The target was the DNA polymerase beta domain protein region from Halobacteria.

Target sequence: MFQAPVRAFVHRVRESVEEADAIEGLVGIVVFGSVARGTADRGSDIDLFVVVDGDRTTARRLVTDVVGDLRGQRFDGDRFDFEPYVESAASAKRAREKLQEVFEEGLTVYGDDQLQSIRKAVFADE

Starting binder sequence: QLSLSIRLYPFGILFETKDKNGNIVYYLYYFDENGLGVVKKSSDPNGDWSPLTDKEFKRFAKIASKNAAKLAKLQLALLKKKKKQ

Folding the sequences together gives this model.
Amino acid sequence: MFQAPVRAFVHRVRESVEEADAIEGLVGIVVFGSVARGTADRGSDIDLFVVVDGDRTTARRLVTDVVGDLRGQRFDGDRFDFEPYVESAASAKRAREKLQEVFEEGLTVYGDDQLQSIRKAVFADE
Amino acid sequence: QLSLSIRLYPFGILFETKDKNGNIVYYLYYFDENGLGVVKKSSDPNGDWSPLTDKEFKRFAKIASKNAAKLAKLQLALLKKKKKQ
């Protein structure tokens, strides 16, 4: 149920980021919430955390546009609501409480070395 | 208590667990050439790997979510291994 819409989200965000001058790259995408916990149903939102290396405002706009496009699509007959949370690599390191929640339950569906550095920084104050 | 093993495997992360009927199920989680996380299943670690149904994916997601810290450590180890290739 959720595999196809998540795959489409990741693919579209990667494409949008590659085309954007204000963004150096896509750092990571993490699914969290009920989809990650395995408790989601047909009415559940798809909670997605997105981290970019670059301008956060530009990244939020790109992701909002992707969500708008995907809400109009059917995946095996169903439509899905996406709830994205978007940060830059710099702002993510300062958003510790939210990111601890995301990383404690989330499933990384796209990521590079910089995402793992953010994870380390988020838990470093233990 | 469920029997669960999560460890590095060539080109991925291997989950060894049981399904609802008590049969051993393997999940192999890896990043494809586009960096997208992909999971496959098998009843035999030396056999063929096949896609998950939605029900099977929900089960995998529960296991992965409950073990997110361990999975993150293994994902980092996997990325380092790939860079040396």

All structures and effects described here were computed, and none was confirmed by experiment.

## Variant 1

A64D, applied to the starting binder, was predicted to yield a looser binder than its parent, the best design so far. Ala64, in the binder's helix, had only grazed target Leu107, and the variant could not be placed reliably on the target. A charge beside this hydrophobic residue was probably unfavorable. The change was dropped.

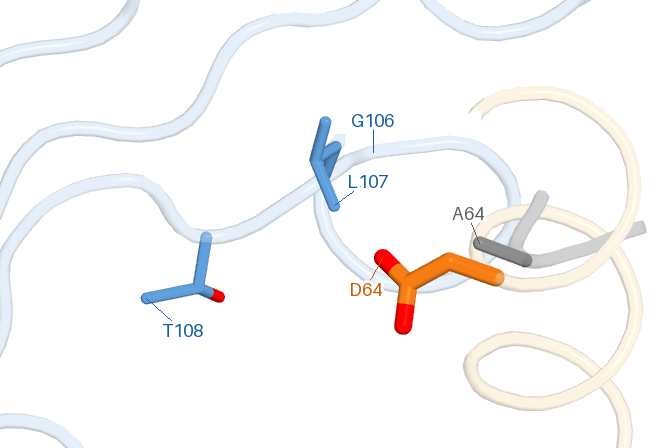
A64D near target Leu107, with the old side chain in gray, the new one in orange and target residues in blue. In every panel, a dashed line is a polar contact in that particular model; a bond that most other predictions lack is treated as absent in the text.

## Variant 2

L36N, in the binder's fourth strand, was predicted to disfavor binding. Leu36 had rested against target Arg7 and Val10, whereas asparagine gave no dependable model of the complex. The polar amide presumably replaced that nonpolar contact poorly, and leucine was kept.

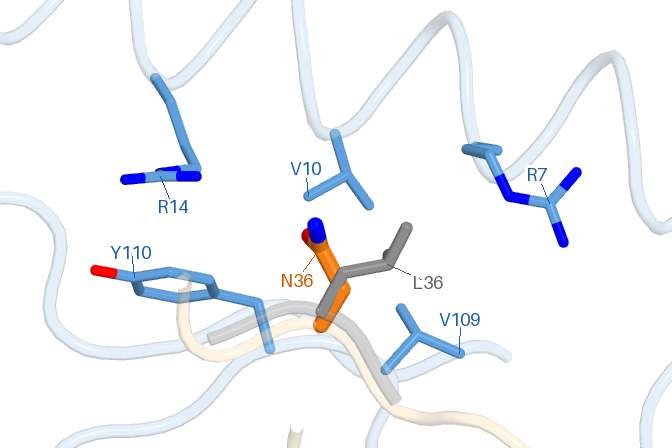
L36N with target Arg7, Val10 and Tyr110.

## Variant 3

For the Y29F+A61D variant, the interface was predicted to bind worse. Binder Tyr29 had lain against target Leu107 and hydrogen-bonded to the Thr108 backbone, while binder Ala61 skimmed target Val35 through Gly38. The binding mode became uncertain. Either the missing hydroxyl or the added charge could have been responsible, and neither change was kept.

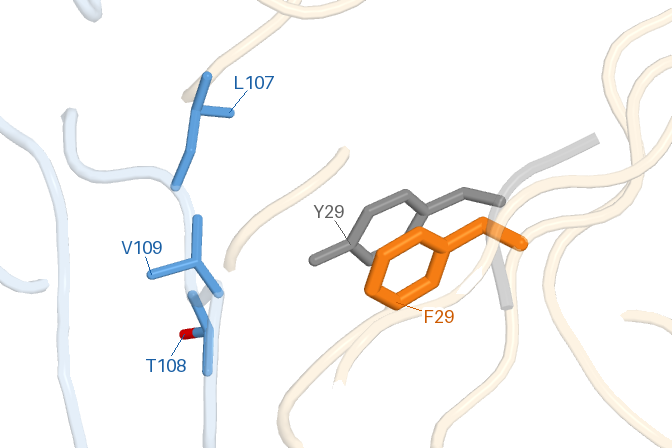
Y29F with target Leu107, Thr108 and Val109.

## Variant 4

With S65I+A68K+A72R in place, the modelled binder appeared to underperform the parent. In the binder's helix, Ser65 had hydrogen-bonded to the backbone of target Glu105, Ala68 had contacted Glu105 and Arg119, and Ala72 had met Arg119. No reliable complex emerged, perhaps because a hydroxyl was lost or positive charge was placed near Arg119. The parent was retained.

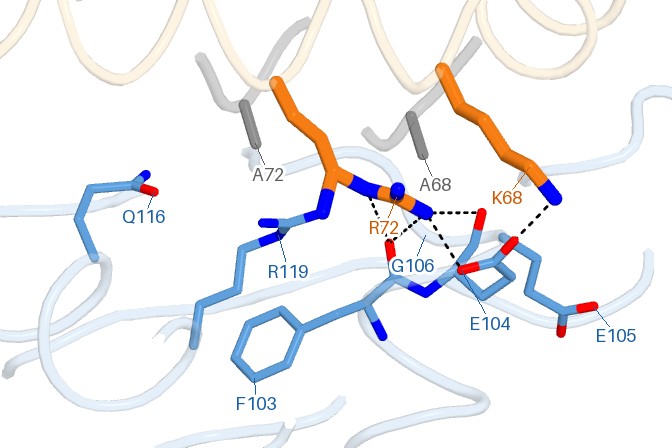
A68K and A72R near target Glu105, Gln116 and Arg119.

## Variant 5

G37L+K58Y+A68R was predicted to yield a looser binder and was discarded. Binder Gly37 had paired backbone to backbone with target Val109, and binder Lys58 had contacted target Gly38 and hydrogen-bonded to the Ala40 backbone. The variant's placement was unresolved. Leucine may have crowded the strand pairing, although tyrosine, or arginine near target Arg119, could equally have interfered.

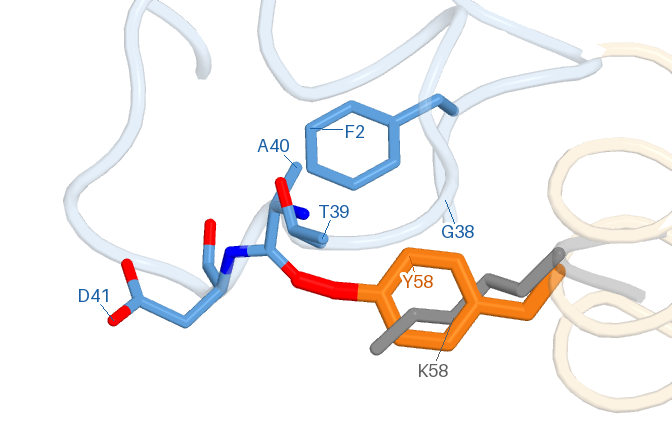
K58Y with target Gly38, Thr39 and Ala40.

## Variant 6

Y29W, in the binder's third strand, disfavored binding in the prediction, so tyrosine stayed. The model no longer settled on an arrangement. The larger indole probably could not reproduce tyrosine's fit against target Leu107 together with its hydrogen bond to the Thr108 backbone.

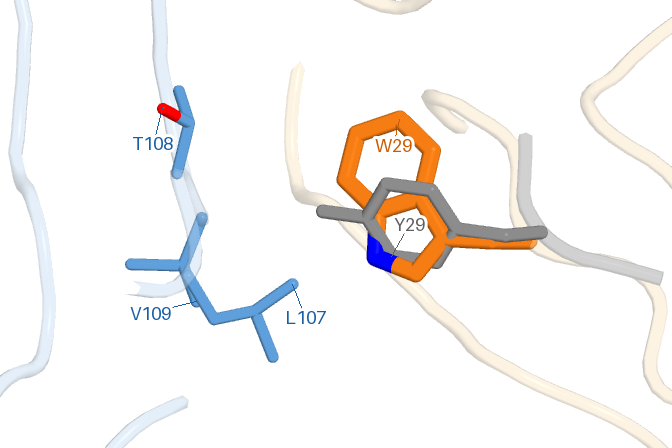
Y29W with target Leu107 and Thr108.

## Variant 7

The A72W interface was computed to bind better, and this variant became the parent. Binder Ala72 had reached only target Arg119. Tryptophan contacted Phe103, Leu115, Gln116 and Arg119, and its backbone hydrogen-bonded to Gln116. The broad ring apparently filled a partly hydrophobic site that a methyl group had left open.

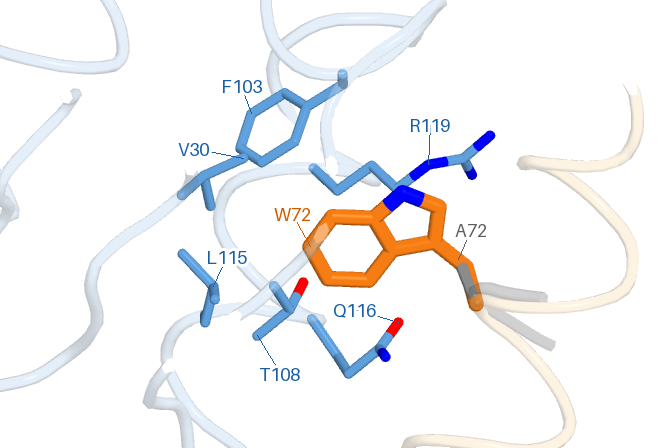
A72W among target Phe103, Leu115, Gln116 and Arg119.

## Variant 8

With G35I+A61Y in place, the binder was predicted to underperform the parent, and both changes were dropped. Binder Gly35 had lightly touched target Val109 and Tyr110, as binder Ala61 had target Val35, Ala36 and Gly38. The complex became uncertain, possibly because a branched or aromatic side chain fitted poorly at one of these sites.

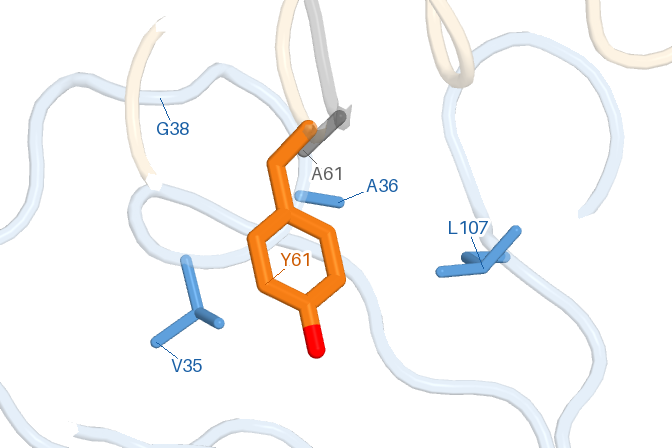
A61Y near target Val35, Ala36, Gly38 and Leu107.

## Variant 9

K62A+S65I was predicted to yield a much looser binder, with no trustworthy placement, and was rejected. Binder Lys62 had made only marginal contact with target Ala36 and Arg37. Loss of the hydrogen bond from binder Ser65 to the target Glu105 backbone was a plausible cause, but it was not tested alone.

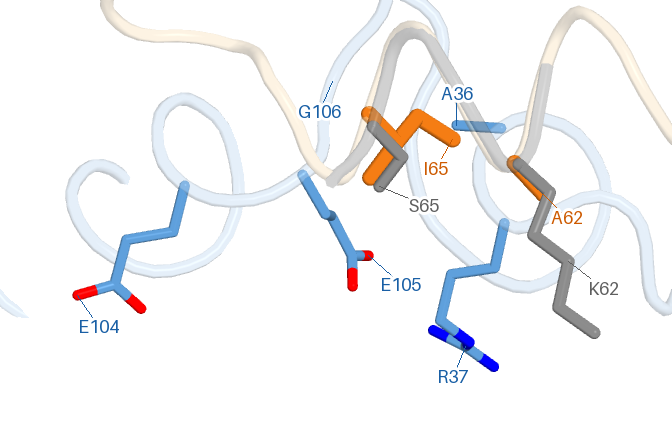
S65I and K62A near target Ala36, Arg37 and Glu105, with the variant laid onto the earlier design's pose.

## Variant 10

A64V+S65Y, in the binder's helix, strongly disfavored predicted binding and was not kept. Both changes added bulk, at a glancing contact with target Leu107 and at the hydrogen bond to target Glu105, and no credible complex resulted. This stretch of helix may have lain too close to the target for larger residues.

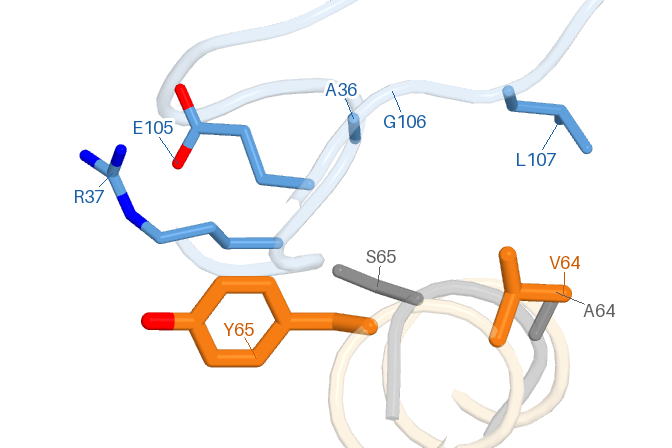
S65Y and A64V near target Glu105, Gly106 and Leu107.

## Variant 11

For the W72M variant, the interface was predicted to bind worse, and its geometry was left in doubt. Flexible methionine presumably could not cover target Phe103, Leu115, Gln116 and Arg119 as the flat indole had, despite being hydrophobic. Tryptophan was retained.

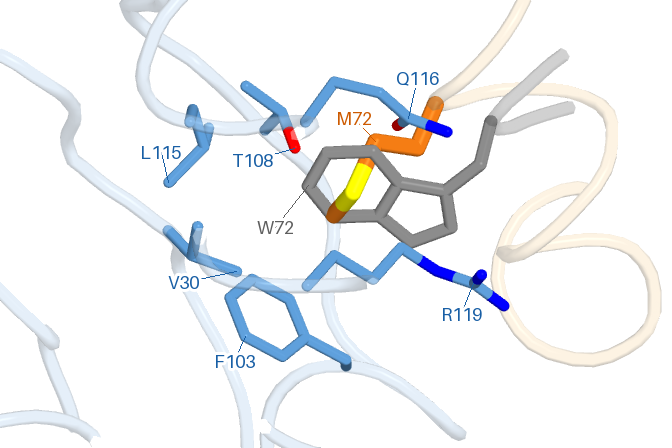
W72M among target Phe103, Leu115, Gln116 and Arg119.

## Variant 12

With K84A in place, the modelled binder appeared to outbind the parent and replaced it. Neither residue at this position, near the binder's C-terminus, made steady contact with the target. Binder Trp72 gained a hydrogen bond to the target Phe103 backbone, but the contacts did not explain how a distant change produced it.

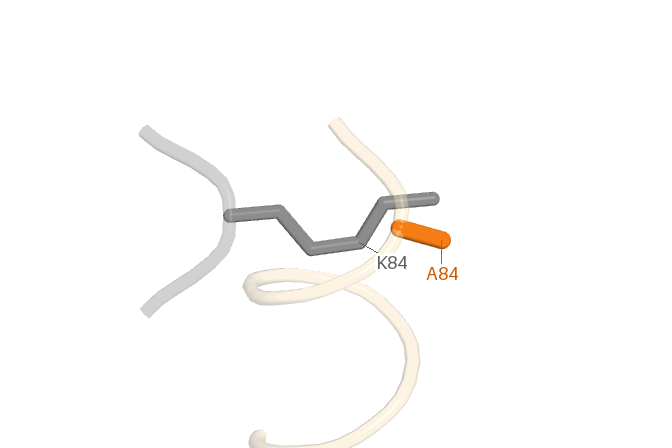
K84A, with the old binder laid onto the new pose and no target residue close enough to be drawn.

## Variant 13

G35K+L76E was predicted to yield a much tighter binder, and both changes were carried forward. Where glycine had made little contact, binder Lys35 lay along target Tyr110, Gly111 and Asp112, forming a backbone hydrogen bond with Gly111 and a salt bridge with Asp112. Binder Glu76 exchanged leucine's contact with target Gln116 for a salt bridge with Lys120.

Binder Leu36 also moved from target Arg7 and Val10 to Tyr110, and binder Thr53 and Asp54 gained hydrogen bonds to target Gln3. Charge complementarity probably helped, though the two contributions could not be separated.

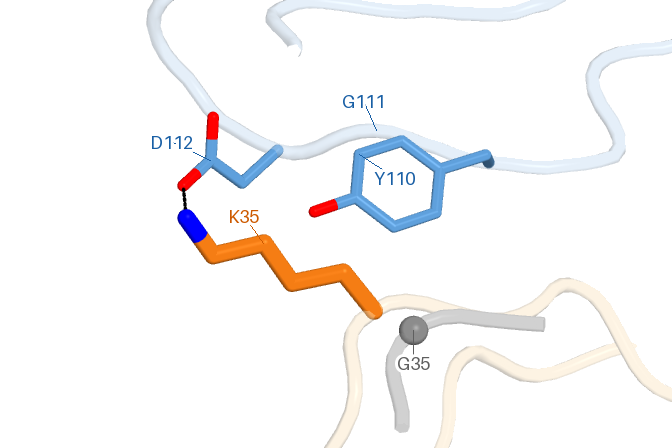
G35K with target Tyr110, Gly111 and Asp112.

## Variant 14

W72Q was predicted to disfavor binding and was dropped. Binder Gln72 hydrogen-bonded to target Gln116 and still touched Arg119, but lost tryptophan's contacts with Phe103 and Leu115. Binder Phe31 gained contact with target Tyr110, which apparently did not compensate for uncovering the hydrophobic site.

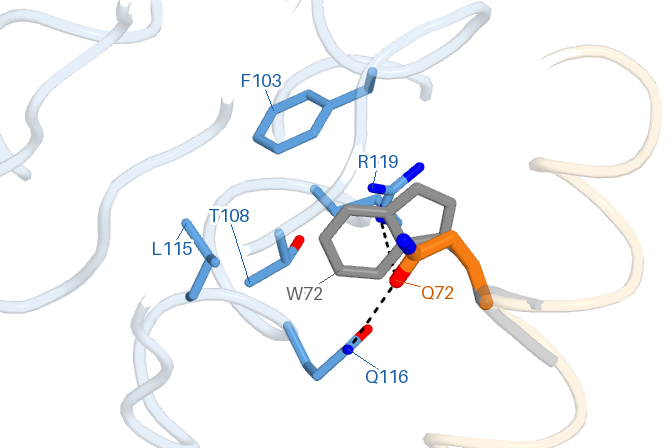
W72Q among target Phe103, Leu115, Gln116 and Arg119.

## Variant 15

For the F57Y variant, the interface was predicted to bind about as well as before. Binder Phe57 had contacted target Gln3 and Leu107, whereas tyrosine kept only Gln3 and its hydroxyl gained no hydrogen bond to the target. The parent was retained.

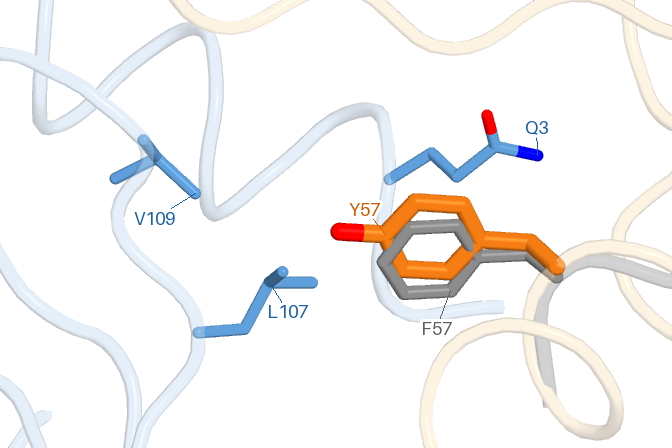
F57Y with target Gln3, Leu107 and Val109.

## Variant 16

With L36I+G37A+D54E in place, the binder was predicted to outbind the parent, and all three changes were adopted. Binder Ile36 kept leucine's contact with target Tyr110 and added Val10. Binder Ala37 preserved the backbone pairing with target Val109 while also resting against it.

Binder Asp54 had hydrogen-bonded to target Met1 and Gln3 but sat near the like-charged target Asp76. The longer glutamate avoided that approach and bonded to the backbones of target Phe2 and Gln3 and to the Gln3 side chain. Elsewhere, binder Phe31 reached target Tyr110, while binder Lys35, Thr53 and Leu79 lost contacts. No single change could be credited.

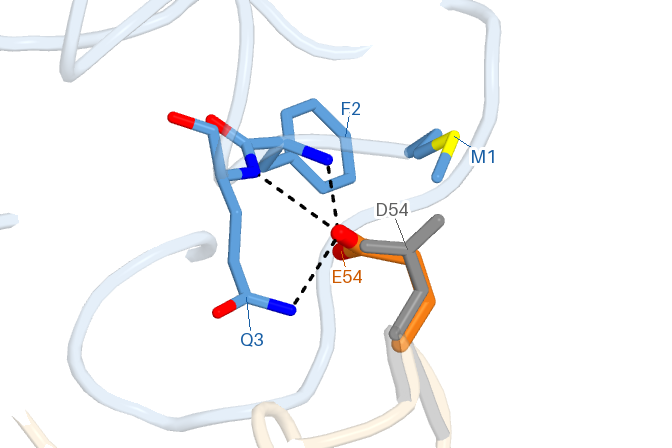
D54E with target Met1, Phe2 and Gln3.

## Variant 17

Y29S was predicted to yield a looser binder, so tyrosine remained. Serine retained a hydroxyl but was evidently too short to reach target Leu107 or Thr108. Binder Phe31 and Ile36 also lost target Tyr110, and binder Phe57 lost Leu107, although binder Lys35 and Leu79 regained contacts. The tyrosine ring may therefore have supported neighboring interactions as well.

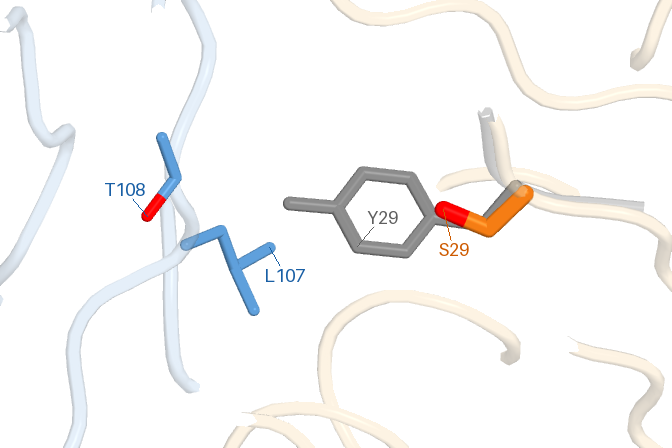
Y29S with target Leu107 and Thr108.

## Variant 18

L52H+E54R+A61F strongly disfavored binding in the model and was rejected. Binder His52 lost leucine's backbone hydrogen bond to target Gln3. Binder Arg54 gave up glutamate's network at the target's N-terminus and merely brushed target Asp76. Binder Phe61 added target Leu107 to its Ala36 contact, but the binder shifted, separating its Phe57 from Leu107 and its Trp72 from target Phe103. Lost hydrogen bonds and crowding may both have contributed.

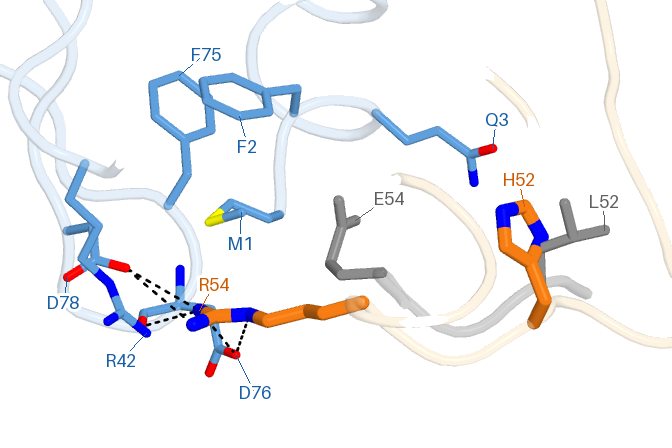
E54R and L52H near target Met1, Phe2, Gln3 and Asp76.

## Variant 19

For the K35V+I36A+W72Q variant, the interface was predicted to bind much worse, and no reliable complex was obtained. The changes removed the side chains that had paired with target Asp112, bridged Val10 and Tyr110, and covered Phe103 and Leu115. W72Q had been unfavorable alone, but each change's share here was unknown. None was kept.

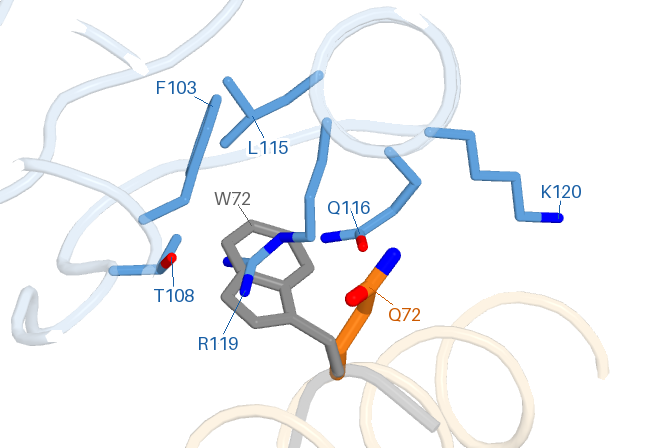
W72Q near target Phe103, Leu115, Gln116 and Arg119.

## Final design

Variant 16 was the best overall. It carried G35K+L36I+G37A+D54E+A72W+L76E+K84A, had a confidently modelled interface and was predicted to bind far better than the starting design.

Final binder sequence: QLSLSIRLYPFGILFETKDKNGNIVYYLYYFDENKIAVVKKSSDPNGDWSPLTEKEFKRFAKIASKNAAKLWKLQEALLKKKKAQ

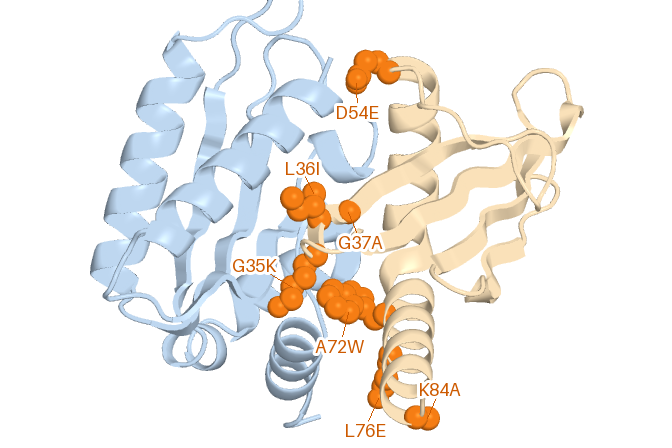
The final complex, with the target in pale blue, the binder in pale orange and side chains that differ from the start as orange spheres.

## What the target favored

The predictions favored a binder that paired with the target's Leu107–Tyr110 strand and laid a helix alongside it. Single changes gave the clearest support to binder Tyr29, which combined a ring against target Leu107 with a hydrogen bond to Thr108, and to binder Trp72, which covered target Phe103, Leu115 and Arg119. Binder position 36 preferred a hydrophobic side chain near target Val10 and Tyr110, and position 57 accepted phenylalanine or tyrosine.

Combined changes supported a small residue at binder position 37 and complementary charges, with binder Lys35 facing target Asp112 and binder Glu76 facing target Lys120. They also supported binder Glu54 as a hydrogen-bond acceptor at the target's N-terminus.

The predictions argued against replacing binder Tyr29 or Trp72, putting a polar residue at position 36, or placing an acid at position 64. Larger residues at binder positions 61, 65 and 68 appeared only in poorer variants, so small side chains there were the safer choice, although those changes were never tested alone.